Client: The target is a DUF86 domain-containing protein from unclassified Elusimicrobiota.

Target sequence: MLDRERILAKSGELERYLKELDEVFPANIEEYKKIEKKRSCERILQLIIECLIDIAKLFVKNLRLGIPSGENDLLKKLSEAKVLSASSAAALQSMRGFRNILIHDYADVDDALVFKYVMENSGDFDKIRREFLEFLKNGK

Starting nanobody: EVQLVESGGGLVQAGGSLGLSCSASGLNVKKNIMGWYRQAPGKQREFVARILNDWMISYADTVKGRFTISRDNAKNTVYLQMNSLKPEDTAVYYCSSFDVDLNQYWGQGTLVTVSS

The two are predicted to dock like this:
Amino acid sequence: MLDRERILAKSGELERYLKELDEVFPANIEEYKKIEKKRSCERILQLIIECLIDIAKLFVKNLRLGIPSGENDLLKKLSEAKVLSASSAAALQSMRGFRNILIHDYADVDDALVFKYVMENSGDFDKIRREFLEFLKNGK
Amino acid sequence: EVQLVESGGGLVQAGGSLGLSCSASGLNVKKNIMGWYRQAPGKQREFVARILNDWMISYADTVKGRFTISRDNAKNTVYLQMNSLKPEDTAVYYCSSFDVDLNQYWGQGTLVTVSS
Repeated sequence: MLDRERILAKSGELERYLKELDEVFPANIEEYKKIEKKRSCERILQLIIECLIDIAKLFVKNLRLGIPSGENDLLKKLSEAKVLSASSAAALQSMRGFRNILIHDYADVDDALVFKYVMENSGDFDKIRREFLEFLKNGK
Repeated sequence: EVQLVESGGGLVQAGGSLGLSCSASGLNVKKNIMGWYRQAPGKQREFVARILNDWMISYADTVKGRFTISRDNAKNTVYLQMNSLKPEDTAVYYCSSFDVDLNQYWGQGTLVTVSS
């Protein structure tokens, strides 16, 4: 049985972070290079990715898909249970890797890395959010 | 070769509406930041709107609530619907694109004239 209240609460957090990213994300690269814009985008992006992973963990626990043997197994279980499409599960796996770059390998990060990442991948944030909510609407 | 071609400009009465189009070739509007800028006579070019995807859309304060940017990925085209037009909206409107390699491209512009 799904804990709909907890999942919806976490989805509400995600929606707030997505809105914040949209509000702060600059119209051009020159504005992004300002240190305060860069730091805001980096932090909000990290929070978005963490929130998506938290929702994924709630689904695995609530659907009793077993204890994952690792983070790759977490997302594989969700794809097999049809909570996420295979492409969305793969995208979320890639986001975990990027979040780790933001957290642990910060000194090696290209100045434009987050800007390019948002340009290339932000559509997947919303796609994954929609897939989670659709499953919740139609699931048990 | 990247090309951005604007169309839909013209003369319109204050309070009226006008729709602009930007057809893109040599790039993929789905993967780029697409935007509209405008330049009134004797003024600097100013930001109007940009779209990255269905949920990352931004507008200049002067046009919020009146203008809507959208895109059709299948047609590789970006649109600007302009409602409640004012004489102050008179300008040449330019389509722009930023790609992932941080290159910026511009169209040649389309003139919008709003008569009082």

Consultant: All structures and outcomes here come from computation, not from experiment.

Client: Numbering each chain sequentially, the first candidate changes the binder's Leu52 to Arg. This CDR2 leucine rests on the target's Val118 and Met119. What happens?

Consultant: It is predicted to bind worse, and no reliable binding pose emerges. A charged side chain probably suits those two nonpolar residues poorly.

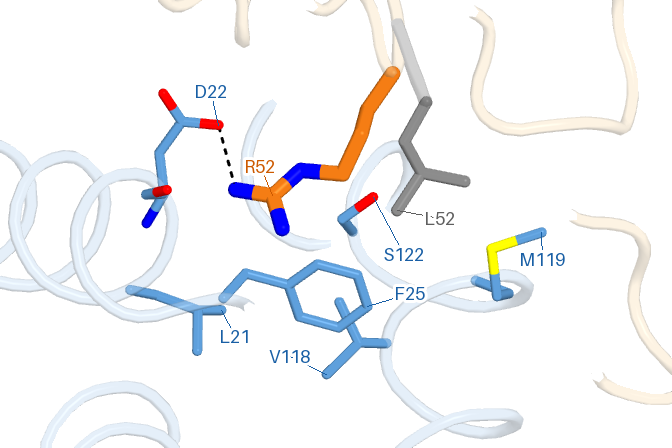
Leu52 to Arg near the target's Val118 and Met119, with the old side chain gray, the new one orange and target residues blue. Dashes in these pictures mark polar contacts in a single prediction; the discussion ignores those that don't recur across predictions.

Client: What about Leu52 to Arg together with Val100 to Ser? The binder's Val100, in CDR3, lies against the target's Glu120.

Consultant: The calculation disfavors the pair and leaves its placement uncertain. Arg52 alone is already unfavorable, so this says little about the serine.

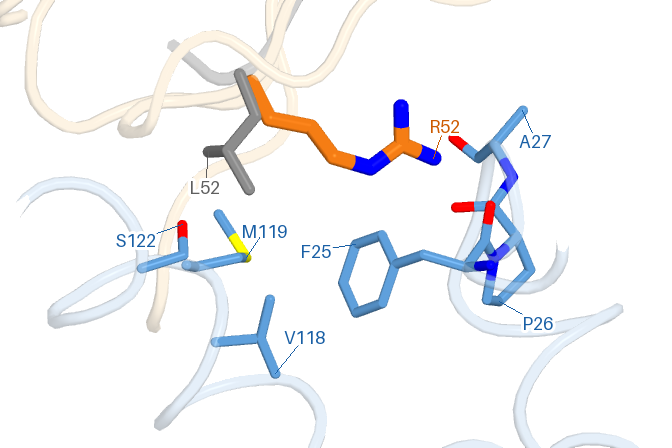
Leu52 to Arg, laid onto the earlier design's pose, near the target's Val118 and Met119.

Client: Next come Ile57 to Tyr and Phe98 to Tyr. Ile57 in CDR2 hydrogen-bonds through its backbone to the target's Asp22, and Phe98 in CDR3 touches the target's Asn28.

Consultant: Computed binding goes up, and this becomes the working design. Tyr57 keeps the backbone bond. Tyr98 still touches Asn28, adds the target's Ile29 and Phe115, and hydrogen-bonds to the Ile29 backbone. That wider contact may help, though the two changes share the result.

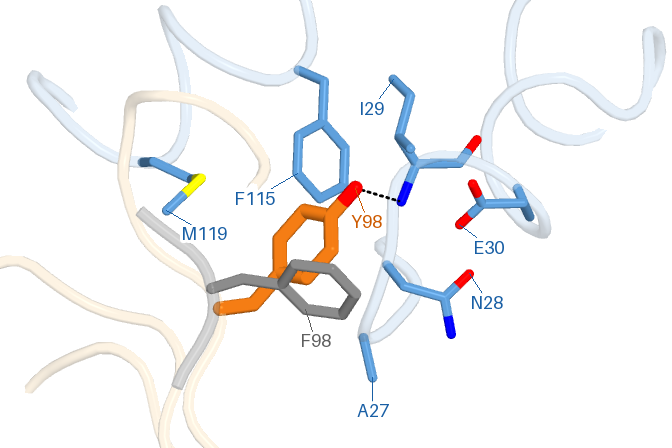
Phe98 to Tyr beside the target's Asn28, Ile29 and Phe115.

Client: And Arg50 to Val with Leu52 to His? Arg50 in CDR2 forms a salt bridge with the target's Asp22, hydrogen-bonds to the backbone of Asp22 and Phe25, and leans on Ala27. Leu52 covers Val118 and Met119.

Consultant: This comes out far behind in the prediction, without a dependable pose. Valine cannot supply arginine's charge or side-chain hydrogen bonds, and histidine brings polarity to a greasy patch. Either could be responsible.

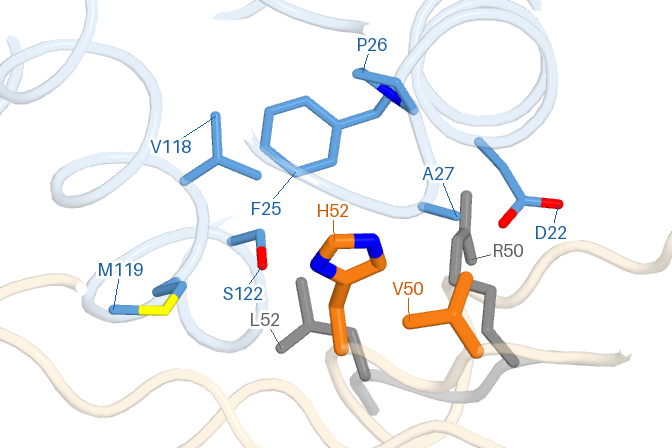
Arg50 to Val and Leu52 to His near the target's Asp22, Phe25, Val118 and Met119.

Client: How does Leu52 to Arg fare with both tyrosines present? The leucine still meets the target's Val118 and Met119.

Consultant: It is predicted to bind much worse than the working design. The complex is too uncertain to interpret, but the same mismatch of charge and nonpolar surface seems likely.

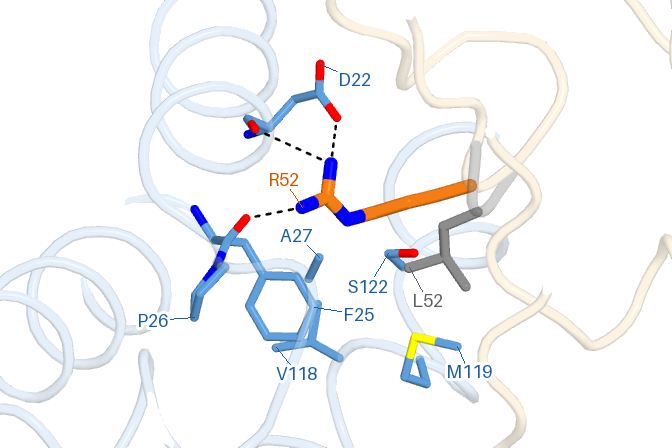
Leu52 to Arg near the target's Val118, Met119 and Ser122.

Client: In CDR1, Ile33 now touches the target's Ala27, Phe115 and Met119. What does Ile33 to Pro do?

Consultant: Computed binding falls sharply, and no credible arrangement remains. Proline has less reach, restricts the backbone and lacks an amide hydrogen, so it may disturb both the packing and the local fold.

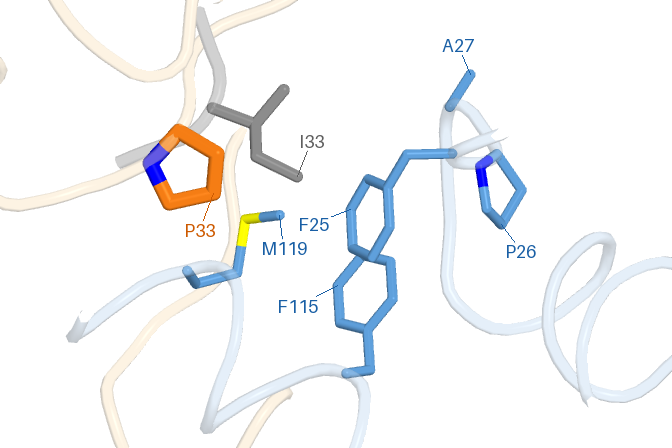
Ile33 to Pro near the target's Ala27, Phe115 and Met119.

Client: Take Arg50 to Ile alone, replacing the side chain that bonds to the target's Asp22 and Phe25.

Consultant: The calculation strongly disfavors it and cannot place the binder with confidence. As a single change, it shows that Arg50 matters to the prediction, presumably because a hydrocarbon cannot replace its salt bridge and hydrogen bonds.

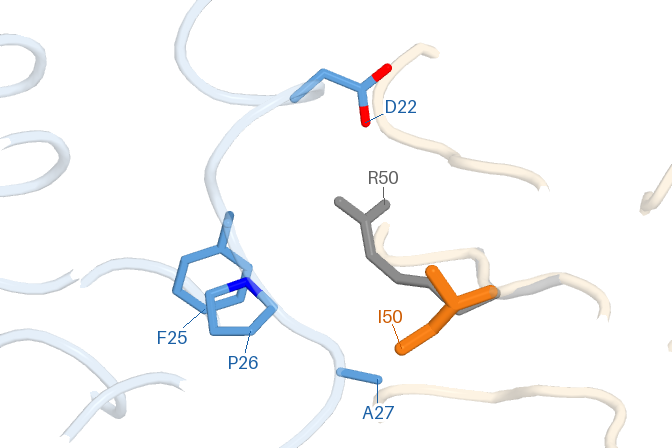
Arg50 to Ile, laid onto the earlier design's pose, near the target's Asp22, Phe25 and Ala27.

Client: What about Arg50 to Gln with Tyr57 to Val? Both old residues engage the target's Asp22, Tyr57 through its backbone.

Consultant: Predicted binding is much worse, with the pose unresolved. Glutamine can donate hydrogen bonds, but it is shorter than arginine and neutral. That could explain the loss, although Val57 may contribute.

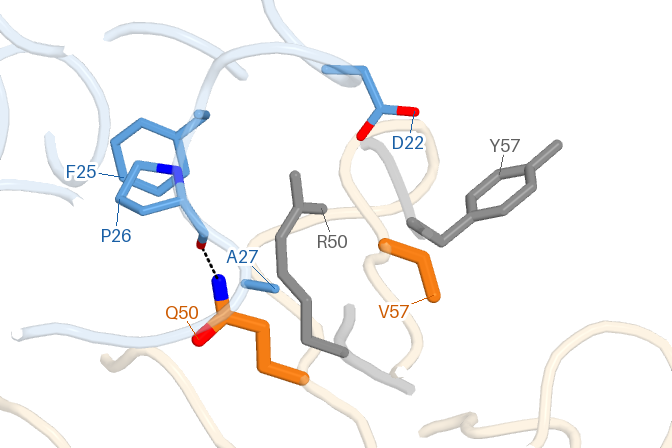
Arg50 to Gln and Tyr57 to Val near the target's Asp22 and Phe25.

Client: Consider Ile33 to Met with Asp99 to Asn. Ile33 contacts the target's Ala27, Phe115 and Met119, while Asp99 in CDR3 only grazes Met119.

Consultant: The pair comes out ahead in the prediction, and both changes enter the working design. Met33 keeps Ala27 and Phe115 and trades Met119 for the target's Phe25. Asn99 still just brushes Met119. Methionine's flexible reach may fit better, but removing the charge at 99 could also matter.

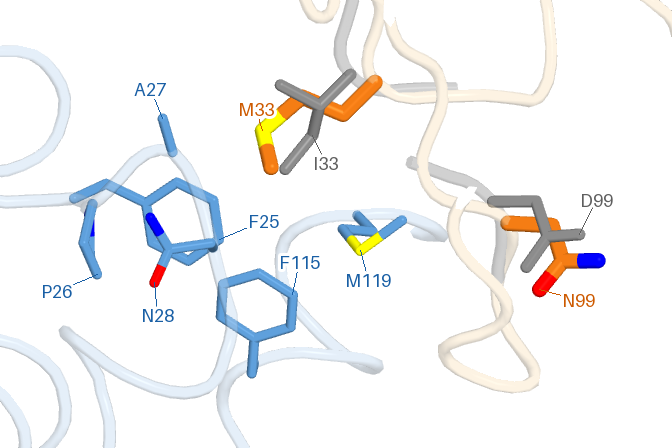
Ile33 to Met and Asp99 to Asn near the target's Phe25, Ala27, Phe115 and Met119.

Client: Then Met33 to Leu with Val100 to Pro? Met33 spans the target's Phe25, Ala27 and Phe115, and Val100 touches Glu120.

Consultant: Computed binding drops steeply. Leu33 keeps Ala27 and Phe115 but misses Phe25, while Pro100 stays against Glu120. The binder's Tyr98 also loses its hydrogen bond to the target's Ile29. Shorter reach at 33 or a distorted CDR3 could each account for it.

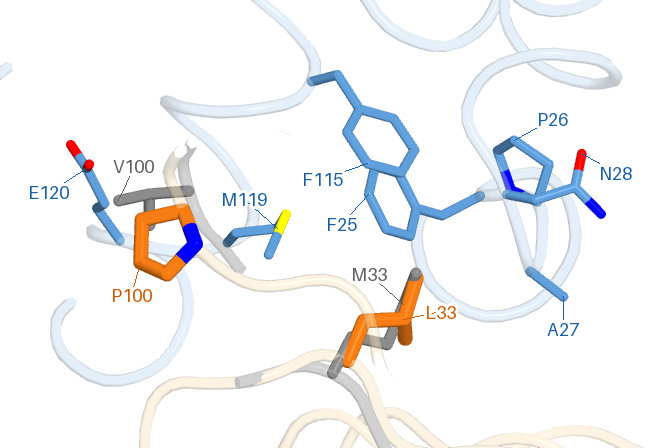
Met33 to Leu and Val100 to Pro near the target's Phe25, Phe115 and Glu120.

Client: With Met33 and Asn99 in place, what does Leu52 to Arg do at the contact with the target's Val118 and Met119?

Consultant: It lands far behind in the prediction, again with no trustworthy pose. Arginine's poor showing in each background suggests that the difficulty is local to this site.

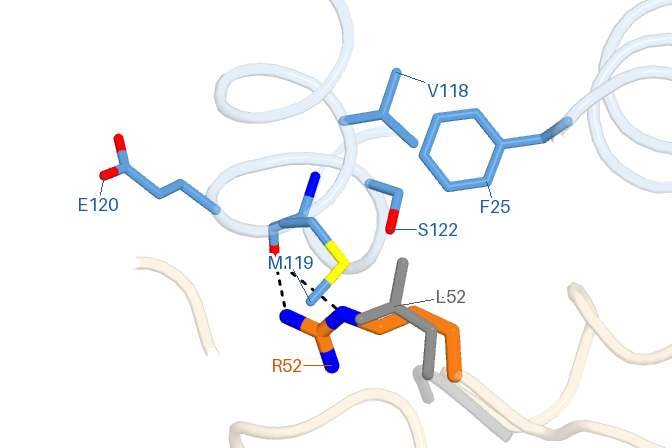
Leu52 to Arg near the target's Val118, Met119 and Glu120.

Client: And Arg50 to Ser with Leu52 to Ile? The old residues hold the target's Asp22 and Phe25, and its Val118 and Met119, respectively.

Consultant: The combination is heavily disfavored by the calculation, and its binding mode is unclear. Serine is probably too short to bridge as arginine does. Isoleucine stays nonpolar, but its own effect cannot be separated here.

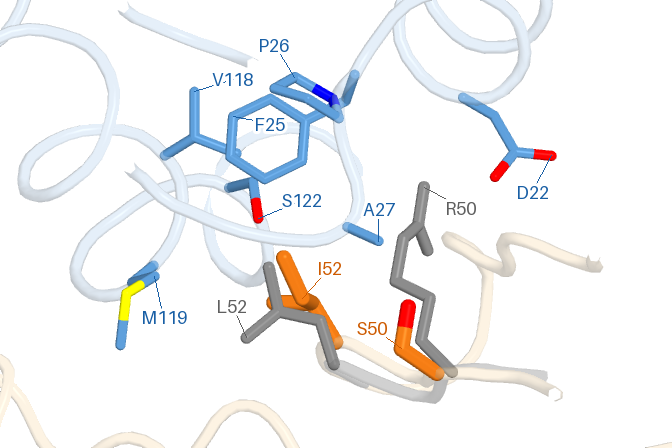
Arg50 to Ser and Leu52 to Ile near the target's Asp22, Phe25, Val118 and Met119.

Client: Asn53 in CDR2 hydrogen-bonds to the target's Ser122. How does Asn53 to Thr fare?

Consultant: It is predicted to bind worse. Thr53 touches Ser122 but makes no hydrogen bond, perhaps because its hydroxyl sits closer to the backbone than asparagine's amide does.

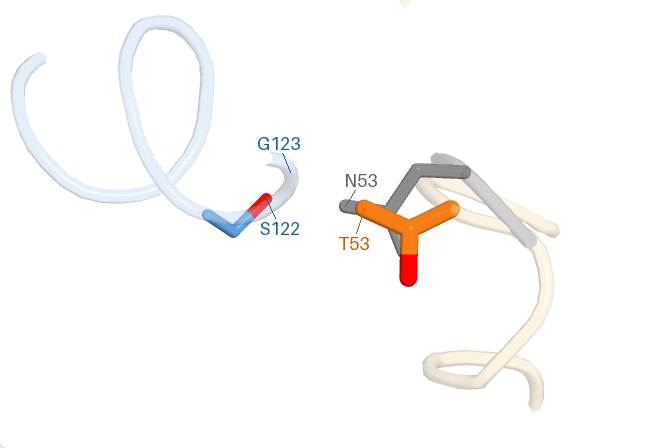
Asn53 to Thr beside the target's Ser122 and Gly123.

Client: What about Leu52 to His with Tyr98 to Ile? Leu52 sits on the target's Val118 and Met119. Tyr98 touches Asn28, Ile29 and Phe115, and now hydrogen-bonds to Glu30 as well as the Ile29 backbone.

Consultant: Computed binding goes down. His52 touches Met119 and bonds to its backbone, but leaves Val118. Ile98 keeps Asn28 and Phe115 without either hydrogen bond. Neighbors shift too, with the binder's Met56 losing the target's Leu21. Poorer nonpolar packing around 52 is a plausible cause, but neither change is isolated.

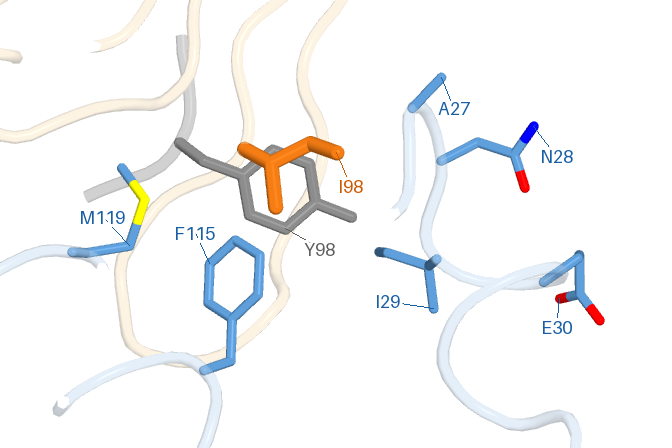
Tyr98 to Ile near the target's Asn28, Ile29, Glu30 and Phe115.

Client: And Tyr98 to Leu alone, replacing that ring and its bonds to the target's Ile29 and Glu30?

Consultant: The calculation favors it, so Leu98 joins the working design. It nestles against the target's Phe115 and Met119 and makes no hydrogen bonds. Tyrosine's bonds are evidently dispensable, and leucine may simply fit this nonpolar surface better.

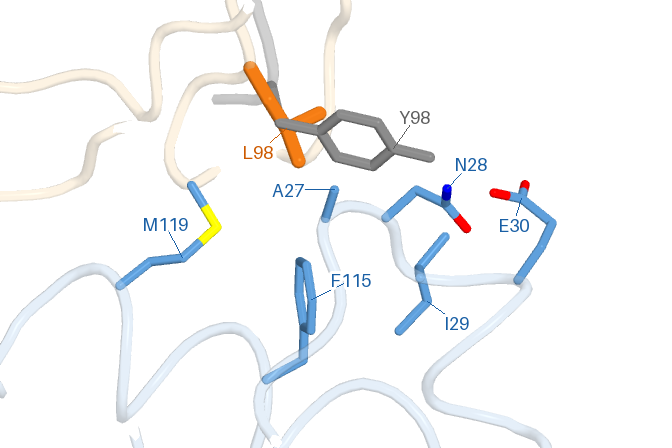
Tyr98 to Leu near the target's Ile29, Phe115 and Met119.

Client: How about Leu52 to Asn, at the contact with the target's Val118 and Met119?

Consultant: That is predicted to bind far worse. Asn52 keeps Met119 and gains a hydrogen bond to the target's Ser122, but loses Val118. In CDR3, Leu98 comes off Met119 and Leu102 off the target's Lys116. The new bond apparently cannot repay the loss of leucine's hydrophobic bulk.

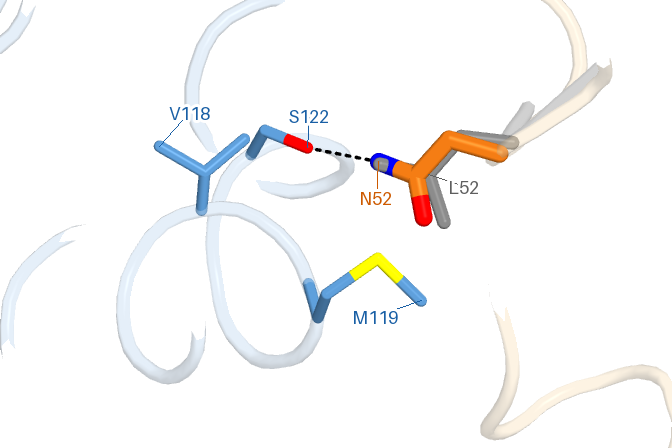
Leu52 to Asn beside the target's Val118, Met119 and Ser122.

Client: What does Val100 to Ser do by itself? The valine lies against the target's Glu120.

Consultant: It comes out ahead in the prediction and is carried forward. Ser100 hydrogen-bonds to the target's Lys116 and Glu120, and touches Met119. A small hydroxyl likely suits these charged neighbors better than valine does. Elsewhere, the framework's Tyr37 gains a hydrogen bond to the target's Asn28, while Leu98 shifts from Met119 toward Asn28.

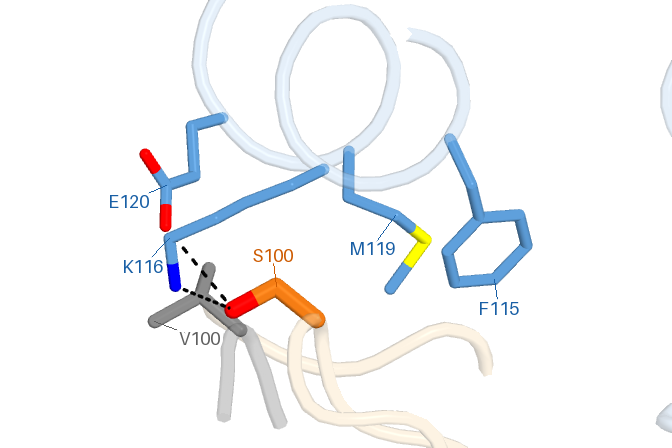
Val100 to Ser near the target's Lys116, Met119 and Glu120.

Client: Which design is best overall?

Consultant: That last one, which differs from the start by Met33, Tyr57, Leu98, Asn99 and Ser100. It is predicted to bind far better than the starting nanobody, with a confidently modelled interface.

Final sequence: EVQLVESGGGLVQAGGSLGLSCSASGLNVKKNMMGWYRQAPGKQREFVARILNDWMYSYADTVKGRFTISRDNAKNTVYLQMNSLKPEDTAVYYCSSLNSDLNQYWGQGTLVTVSS

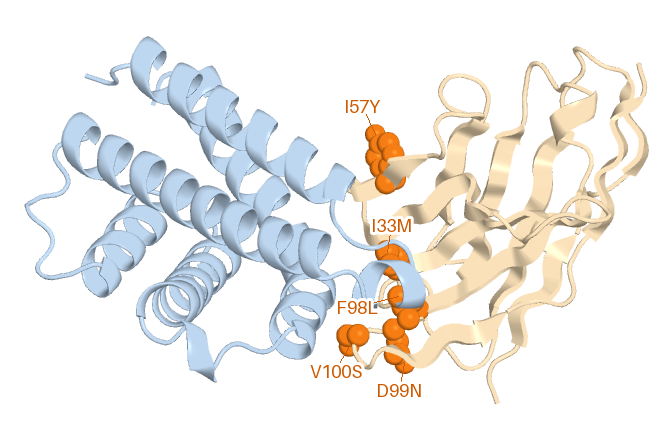
The final complex, with the target pale blue, the binder pale orange and side chains that differ from the start as orange spheres.

Client: So what does this target want from a binder?

Consultant: The predictions favor a nonpolar center with well-placed polar contacts around it. In CDR2, they favor Arg50 for the target's Asp22 and Phe25 backbone, Leu52 against Met119, and Asn53 bonded to Ser122. The binder's Trp55 covers the target's Leu18, Ser122, Phe125 and Asp126, and Met56 covers Leu21, Phe25 and Val118, though neither is varied here.

In CDR1, flexible Met33 reaches the target's Phe25, Ala27 and Met119. In CDR3, the predictions favor nonpolar Leu98 against Ile29 and Phe115, and small, polar Ser100 by Lys116 and Glu120, with the binder's Asp101 forming a salt bridge to Lys116. Met33, Tyr57 and Asn99 arrive in paired changes, so their individual value is uncertain.

The calculations argue against replacing Arg50, putting charged or polar side chains at 52, threonine at 53 or proline at 33. Extra hydrogen bonds look useful where the target is polar, but not at the expense of nonpolar packing.